# Fitting a nanobody to the N-terminal surface of a MarR regulator

The surface covered by the starting nanobody combined the target's N terminus, a helix bearing positively charged arginines, and a less polar stretch of another helix. The target was a MarR family winged helix-turn-helix transcriptional regulator from Actinomycetes. All structures and binding effects described here were computed, not measured.

Target: MTLVQWDALRAIDRMPDASGHELAQATFQSDQAFGTLASRLVDRGLITRTAGRGRRVEHALTEDGRAALEAGRRTTAVVLAELFSPLSASQQADLEQLLSTLLAAEDPDLAARAAAPGPT

Starting nanobody: QVQLQESGGGLVQAGGSLRLSCAASGYTVSDLEIGWYRQAPGKEREFVAAIDGTGYTNYADSVKGRFTISRDNAKNTVYLQMNSLKPEDTAVYYCAAEPLLARDGRQYWGQGTQVTVSS

Co-folded model of the target and the binder:
């Protein structure tokens, strides 16, 4: 699983009612790039796409998609723990607070991504 | 540019086994997700299995329990062990690579190797 694939699974899980456009924004993808990515995740059996009720396309994780999301969460947690290992626990808490403040002030989509816990 | 070379295809009787190899160059295999796809005559290409740089694996339902994907970092190669082969597994098998950190999601494809399972 690539980073962009994992991020798409995470966004779909957090935003079950989101349009494809909203998911593209949350993942920093163009609508076209997200559509291509989503089609590949469907082909791999990780998500479903249902043609719109009204004008919406609905995305949902399959059982395999949820397993992939959980595996990616564990991997990301290990990478982040190693990345932040030079910092003490209190320094990490301070950094997290500073980053959360910046994201909440600037970009709701980034703040939404930051509000989801790290890879746990 | 990543370049991929498949090998290990051939003719095998139903119930038999083959191991396909996908040798990568131009990238370290641990920085890639490598997947296997197959295409039978007159059908669309379908997903078979994938492995990423962390060792996470994903399989199509039709091959779960029979096929195993693995990675050898020292040889920069991904393998597909195919056991309990059936005639419906007959196809050209392609490996495809996607760099783990690339934002564009671009895939790079091998040339394919033929697998034929006789009844």
């Amino acid at each position: 699983m690539t980073l962009v694939q994992w991020d798409a699974l995470r966004a779909i899980d957090r935003m079950p009612d989101a349009s494809g456009h909203e998911l593209a924004q949350a993942t920093f993808q163009s609508d076209q790039a997200f559509g291509t990515l989503a089609s590949r995740l469907v082909d791999r059996g990780l998500i479903t796409r249902t043609a719109g009720r009204g004008r919406r396309v609905e995305h949902a994780l399959t059982e395999d998609g949820r397993a992939a999301l959980e595996a990616g969460r564990r991997t990301t947690a290990v990478v982040l723990a190693e990345l932040f290992s030079p910092l003490s626990a209190s320094q990490q808490a301070d950094l997290e607070q500073l980053l959360s403040t910046l994201l909440a002030a600037e970009d709701p989509d980034l703040a939404a991504r930051a509000a989801a816990p790290g890879p746990t | 540019q990543v370049q991929l070379q498949e090998s290990g295809g051939g003719l095998v009787q139903a119930g038999g086994s083959l191991r396909l190899s996908c040798a990568a160059s131009g990238y370290t295999v641990s920085d890639l997700e490598i997947g296997w796809y197959r295409q039978a005559p007159g059908k669309e290409r379908e997903f078979v299995a994938a492995i990423d740089g962390t060792g996470y694996t994903n399989y199509a339902d039709s091959v779960k329990g029979r096929f195993t994907i693995s990675r050898d970092n020292a040889k920069n190669t991904v393998y597909l062990q195919m056991n309990s082969l059936k005639p419906e597994d007959t196809a050209v098998y392609y490996c495809a690579a996607e760099p783990l950190l690339a934002r564009d999601g671009r895939q790079y494809w091998g040339q394919g190797t033929q697998v034929t399972v006789s009844s």

Numbering runs sequentially along each chain and follows no antibody scheme. Each step was built on the current lead, initially the starting nanobody, and compared with it. All replacements were in the binder.

## Step 1: E33Y, N58D, P99N

This variant scored far below the starting design. In CDR1, E33 had formed a salt bridge with target R44 and hydrogen bonds with Q5 and the M1 backbone, while binder N58 hydrogen-bonded to the same arginine. Tyrosine may have disrupted this network, but no reliable pose emerged.

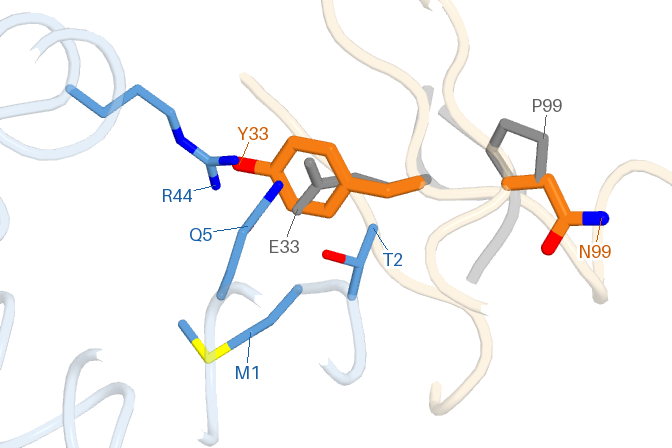
E33Y and P99N overlaid on the earlier pose near target M1, T2, Q5 and R44, with old side chains gray, new ones orange and target residues blue. In every panel, a dashed line is a polar contact in that particular model; the text counts only contacts that most of the models share.

## Step 2: E33D, L100V, Q107E

Predicted binding was far worse, and the placement uncertain. Aspartate kept the charge of E33 but shortened its reach. In CDR3, L100 had rested against target T2 and Q107 against target R40, so disturbed packing could also have contributed.

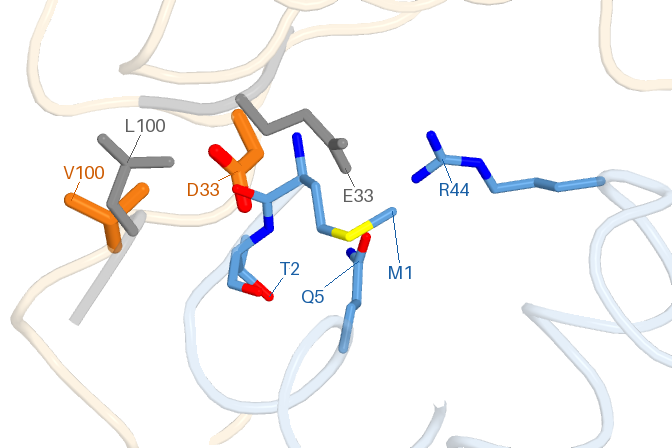
E33D and L100V overlaid on the earlier pose, beside target M1, T2, Q5 and R44.

## Step 3: A50Y, T54M, Y56E

By the model, this CDR2 variant was far less likely to bind, and it found no dependable position. Y56 had covered target A68 and A71, nonpolar partners ill suited to glutamate. Enlarging A50, near target R44, or T54, against target T75, may have caused crowding.

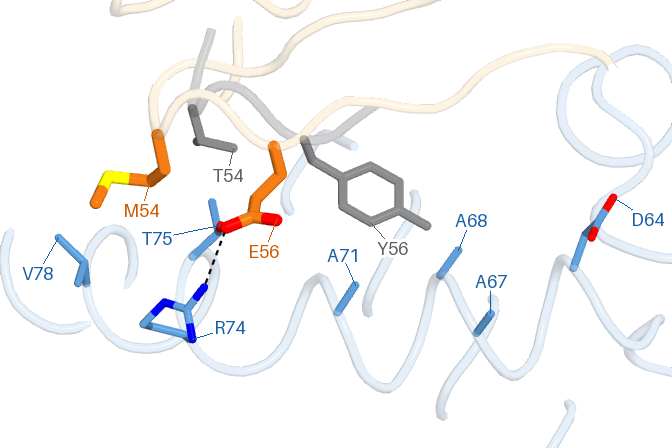
Y56E and T54M with target A68, A71, T75 and their neighbours.

## Step 4: D52L, P99T, L100Y

The combination scored far below the current lead. In CDR2, D52 had hydrogen-bonded to the backbone of target M1, which a leucine side chain cannot do. Without a trustworthy pose, that loss could not be weighed against the CDR3 replacements beside target T2.

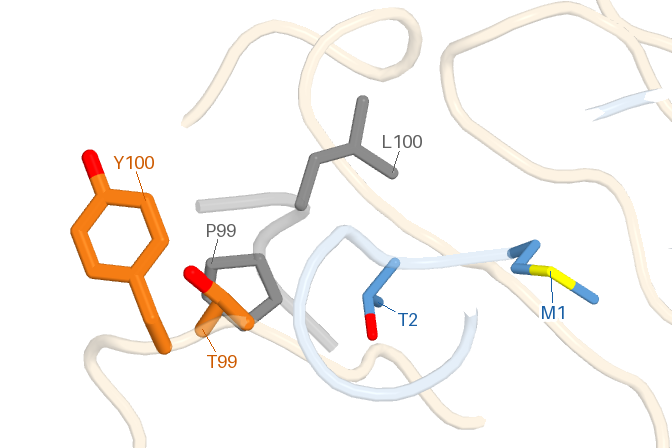
L100Y and P99T superimposed on the earlier pose near target M1 and T2.

## Step 5: G55D, R103L, Q107E

This design was predicted to bind worse. G55 had made no lasting contact, R103 had grazed target V4, F28 and Q29, and Q107 had leaned on target R40. The new arrangement was uncertain, and these contacts did not explain the decline.

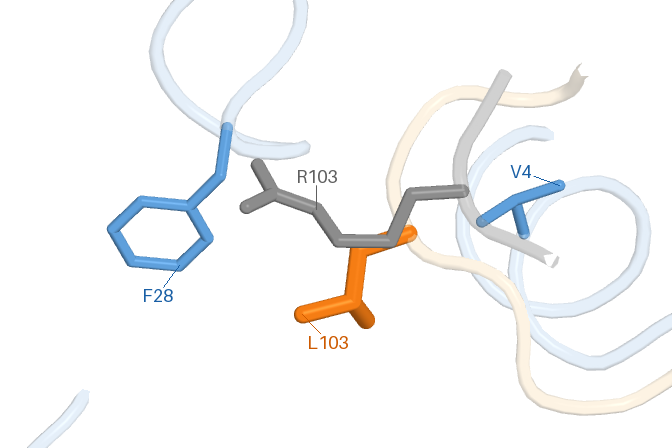
R103L beside target V4 and F28.

## Step 6: N58Y, L101Y, R103L

These replacements scored far above the starting design and were carried forward as the current lead. In CDR2, Y58 exchanged asparagine's hydrogen bond to target R44 for packing against R44 and L46. In CDR3, Y101 lay against target V79, whereas leucine had met target L3. Binder L103 made only glancing contact.

Elsewhere, framework F47 gained contact with target D43, while binder T54 and Y56 left the target's A68–T75 stretch. Aromatic rings can cover both aliphatic groups and arginine's flat face, a plausible source of the gain, although no replacement was isolated.

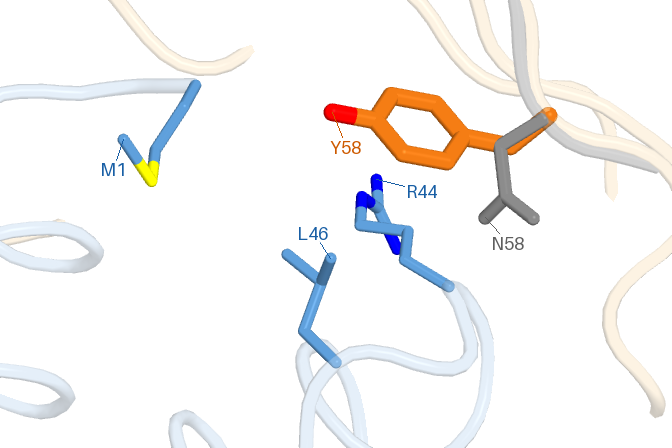
N58Y near target M1, R44 and L46, with the old binder overlaid on the new pose.

## Step 7: Y58E, L100Y, Q107H

The model rated this variant far less likely to bind and could not place it reliably. Glutamate offered a charge complementary to target R44 but removed the ring covering R44 and L46. The other replacements altered side chains touching target T2 and R40, leaving the cause unresolved.

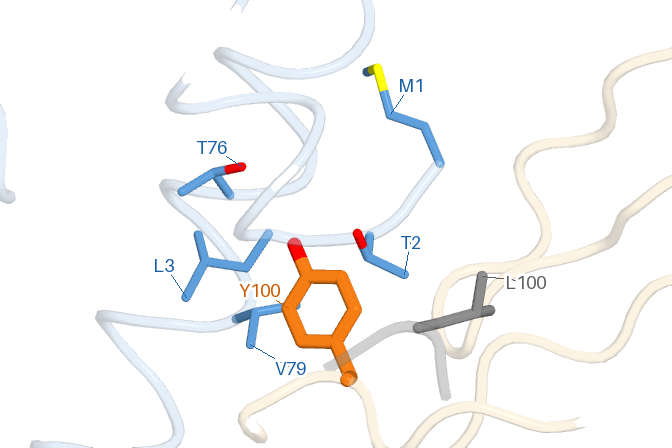
L100Y among target M1, T2, L3, T76 and V79.

## Step 8: E33Y, Y58I, D104L

This set fell far below the current lead, with no settled pose. Target R44 lost both its acidic partner, binder E33, and its aromatic cover, binder Y58. That probably mattered more than replacing D104, which had only skimmed target V4 and Q29.

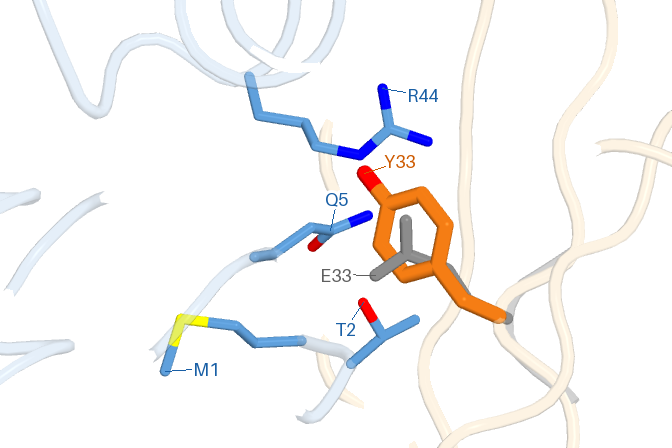
E33Y overlaid on the earlier pose beside target M1, T2, Q5 and R44.

## Step 9: E98Q, L103Y, G105M

Far worse binding was predicted for these CDR3 replacements. E98 had hydrogen-bonded to target T2 and Q5 and formed a salt bridge with R40, which neutral glutamine cannot sustain. The backbone of binder G105 had also bonded to that arginine, perhaps aided by glycine's flexibility. The new geometry remained unclear.

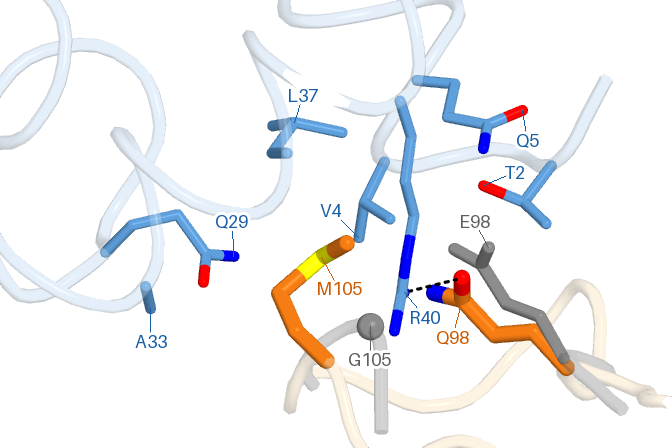
E98Q and G105M with target residues including T2, Q5, L37 and R40.

## Step 10: D52N, P99A, D104S

The variant scored far below the current lead and lacked a convincing pose. D52 had bonded to the backbone of target M1, where asparagine would lack charge attraction to the free N terminus. P99 and D104 had scarcely met the target, though removing proline may have loosened CDR3.

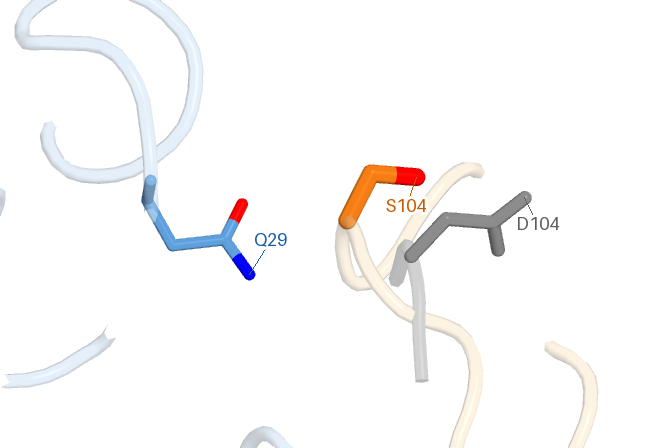
D104S superimposed on the earlier pose near target Q29.

## Step 11: T54F, L100Y, A102G

This design was predicted to bind better and became the current lead. F54 reached target T75, where threonine had no longer made steady contact. Y100 preserved the backbone hydrogen bond to target L3 and extended its packing from T2 to L3 and V79. G102, like alanine, just brushed target V4, and binder D52 regained packing against target M1.

The larger rings probably covered more nonpolar surface, but credit belonged to the set. L100Y had also appeared in steps 4 and 7, so its company evidently mattered.

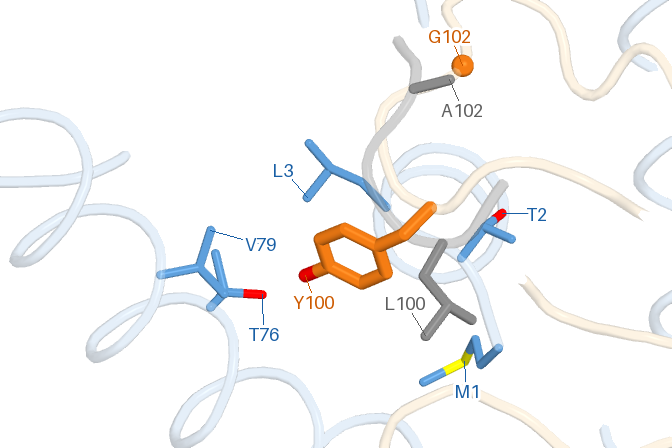
L100Y and A102G with target M1, T2, L3, T76 and V79.

## Step 12: Y58R, Y100D, Y101L

Binding became far less likely in the model, which offered no firm placement. Arginine brought like charge toward target R44, while the CDR3 replacements removed the rings lying on target V79. Repulsion and lost packing were both plausible causes.

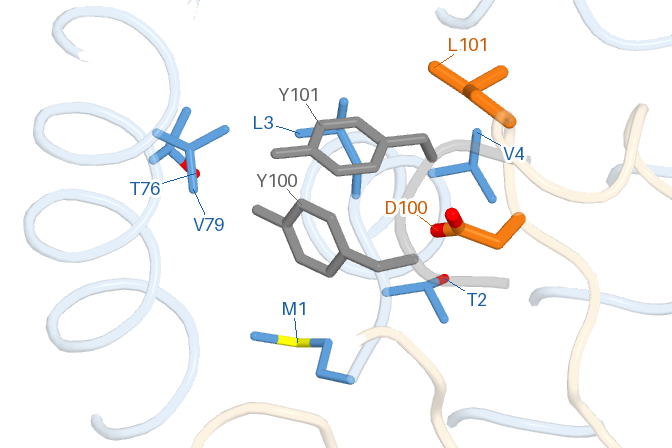
Y101L and Y100D overlaid on the earlier pose near target residues including T2, L3 and V79.

## Step 13: A50L, G102D, Q107H

This combination scored far below the current lead. Small A50 and G102 had sat at the fringes of target R44 and V4, respectively, and Q107 had rested on target R40. Larger side chains may not have fitted, but no reliable structure showed why.

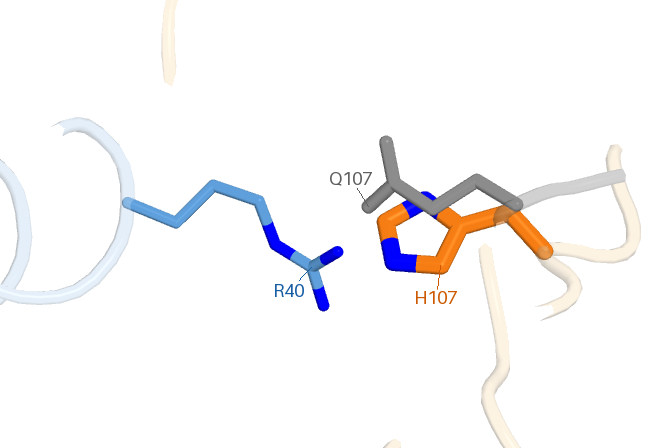
Q107H beside target R40.

## Step 14: D52L, E98D, D104Q

The prediction was for far worse binding, in an uncertain orientation. Leucine removed the group that bonded to the target's M1 backbone. D98 stayed acidic but may have been too short to link target T2, Q5 and R40. Binder D104 had been peripheral.

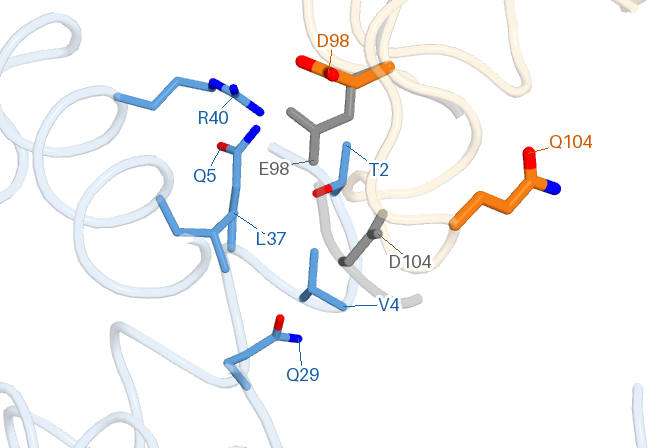
E98D and D104Q overlaid on the earlier pose near target residues including T2, Q5, Q29 and R40.

## Step 15: E33D, L103F, D104I

These replacements scored far below the current lead and gave no dependable pose. As in step 2, shortening E33 may have strained its links to target M1, Q5 and R44. The CDR3 changes could also have displaced the L103 backbone, which had hydrogen-bonded to target Q29.

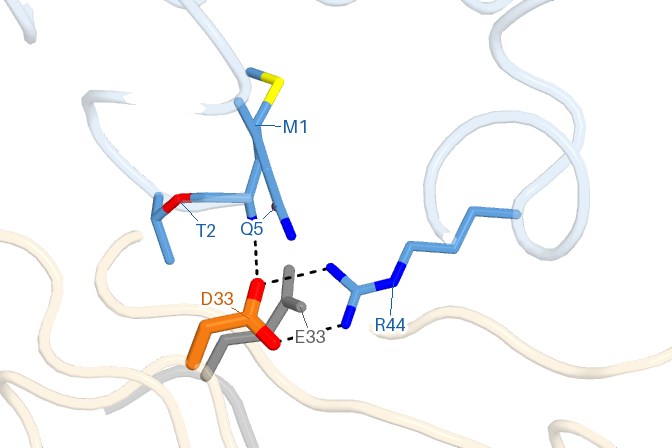
E33D with target M1, T2, Q5 and R44.

## Step 16: F54L, E98S, G105R

By the model, this variant was far less likely to bind. It removed the ring on target T75, took away the acid paired with target R40, and introduced a positive charge nearby. Electrostatic mismatch was a reasonable inference, though the pose was unresolved.

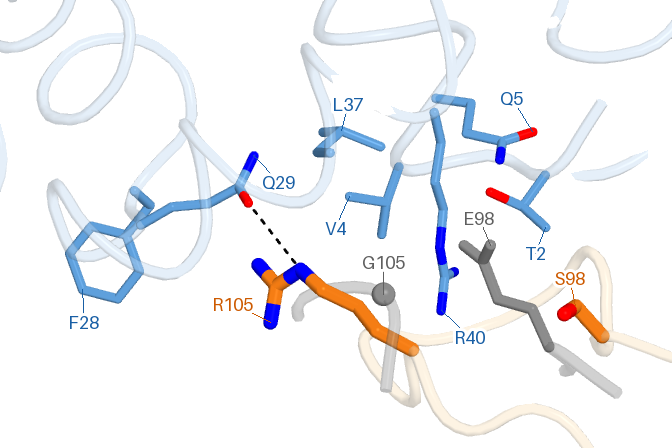
E98S and G105R with target residues including T2, Q5, Q29 and R40.

## Step 17: D52S, Y58F, D104G

Predicted binding was far worse, with no secure placement. Phenylalanine retained the ring that had covered target R44 and L46, dropping only the hydroxyl. Losing the acid beside target M1, or loosening CDR3 with glycine, could have accounted for the fall.

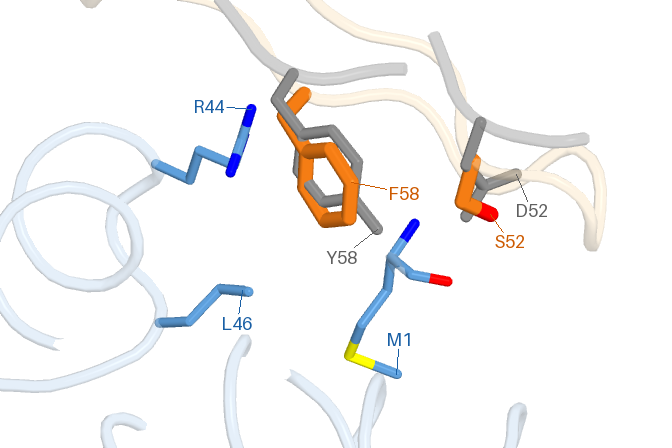
Y58F and D52S beside target M1, R44 and L46.

## Step 18: Y58N, P99L, Y100L

This partial reversion scored far below the current lead. N58 recovered hydrogen bonding to target R44 but gave up packing on R44 and L46. L100 kept only the backbone bond to target L3, and L99, like proline, grazed target T2. Binder F47 lost target D43, and new contacts with target T2, A68 and V79 did not compensate. The pattern supported a role for the tyrosines, although losing proline may have contributed.

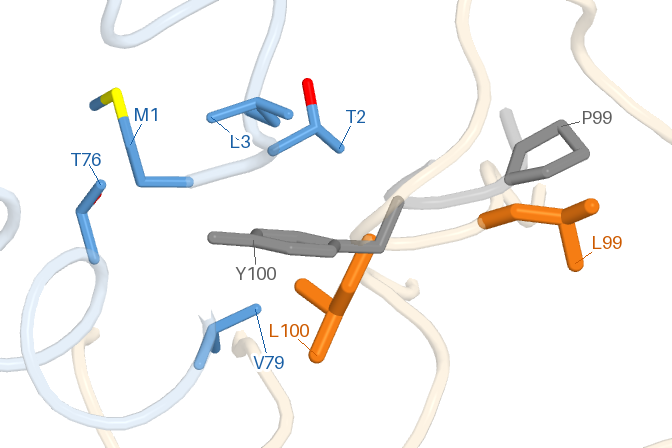
Y100L and P99L with target M1, T2, L3, T76 and V79.

## The design carrying T54F, N58Y, L100Y, L101Y, A102G and R103L

The best design came from step 11 and included the replacements of step 6. It scored far above the start, with moderate confidence in its predicted interface.

Final nanobody: QVQLQESGGGLVQAGGSLRLSCAASGYTVSDLEIGWYRQAPGKEREFVAAIDGFGYTYYADSVKGRFTISRDNAKNTVYLQMNSLKPEDTAVYYCAAEPYYGLDGRQYWGQGTQVTVSS

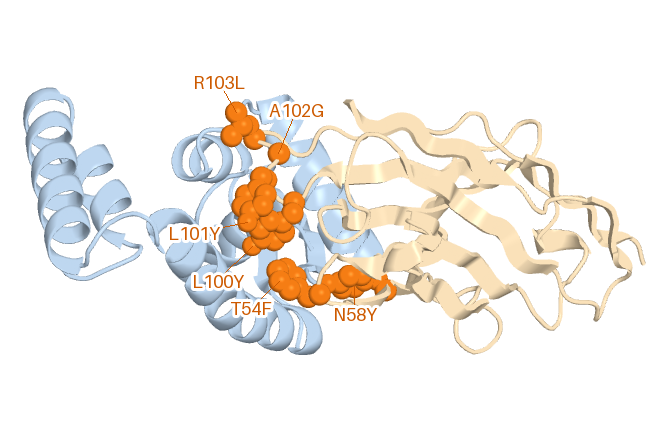
The final complex, with the target pale blue, the binder pale orange and side chains differing from the start as orange spheres.

The predictions favored an acidic centre on the binder: E33 facing target M1, Q5 and R44, D52 at target M1, and E98 facing target T2, Q5 and R40. Around it they favored aromatic packing, with F47 and Y58 at target R44, F54 on target T75, and Y100 and Y101 at target V79. Backbone hydrogen bonds from binder positions 100, 103 and 105, and Q107 against target R40, completed the interface.

Because replacements always came in groups, preferences at single positions remained inferences. Within that limit, the predictions argued against shortening or neutralizing the central acids, putting charges in place of the tyrosines, enlarging binder A50 or G105, and replacing binder P99 or Q107.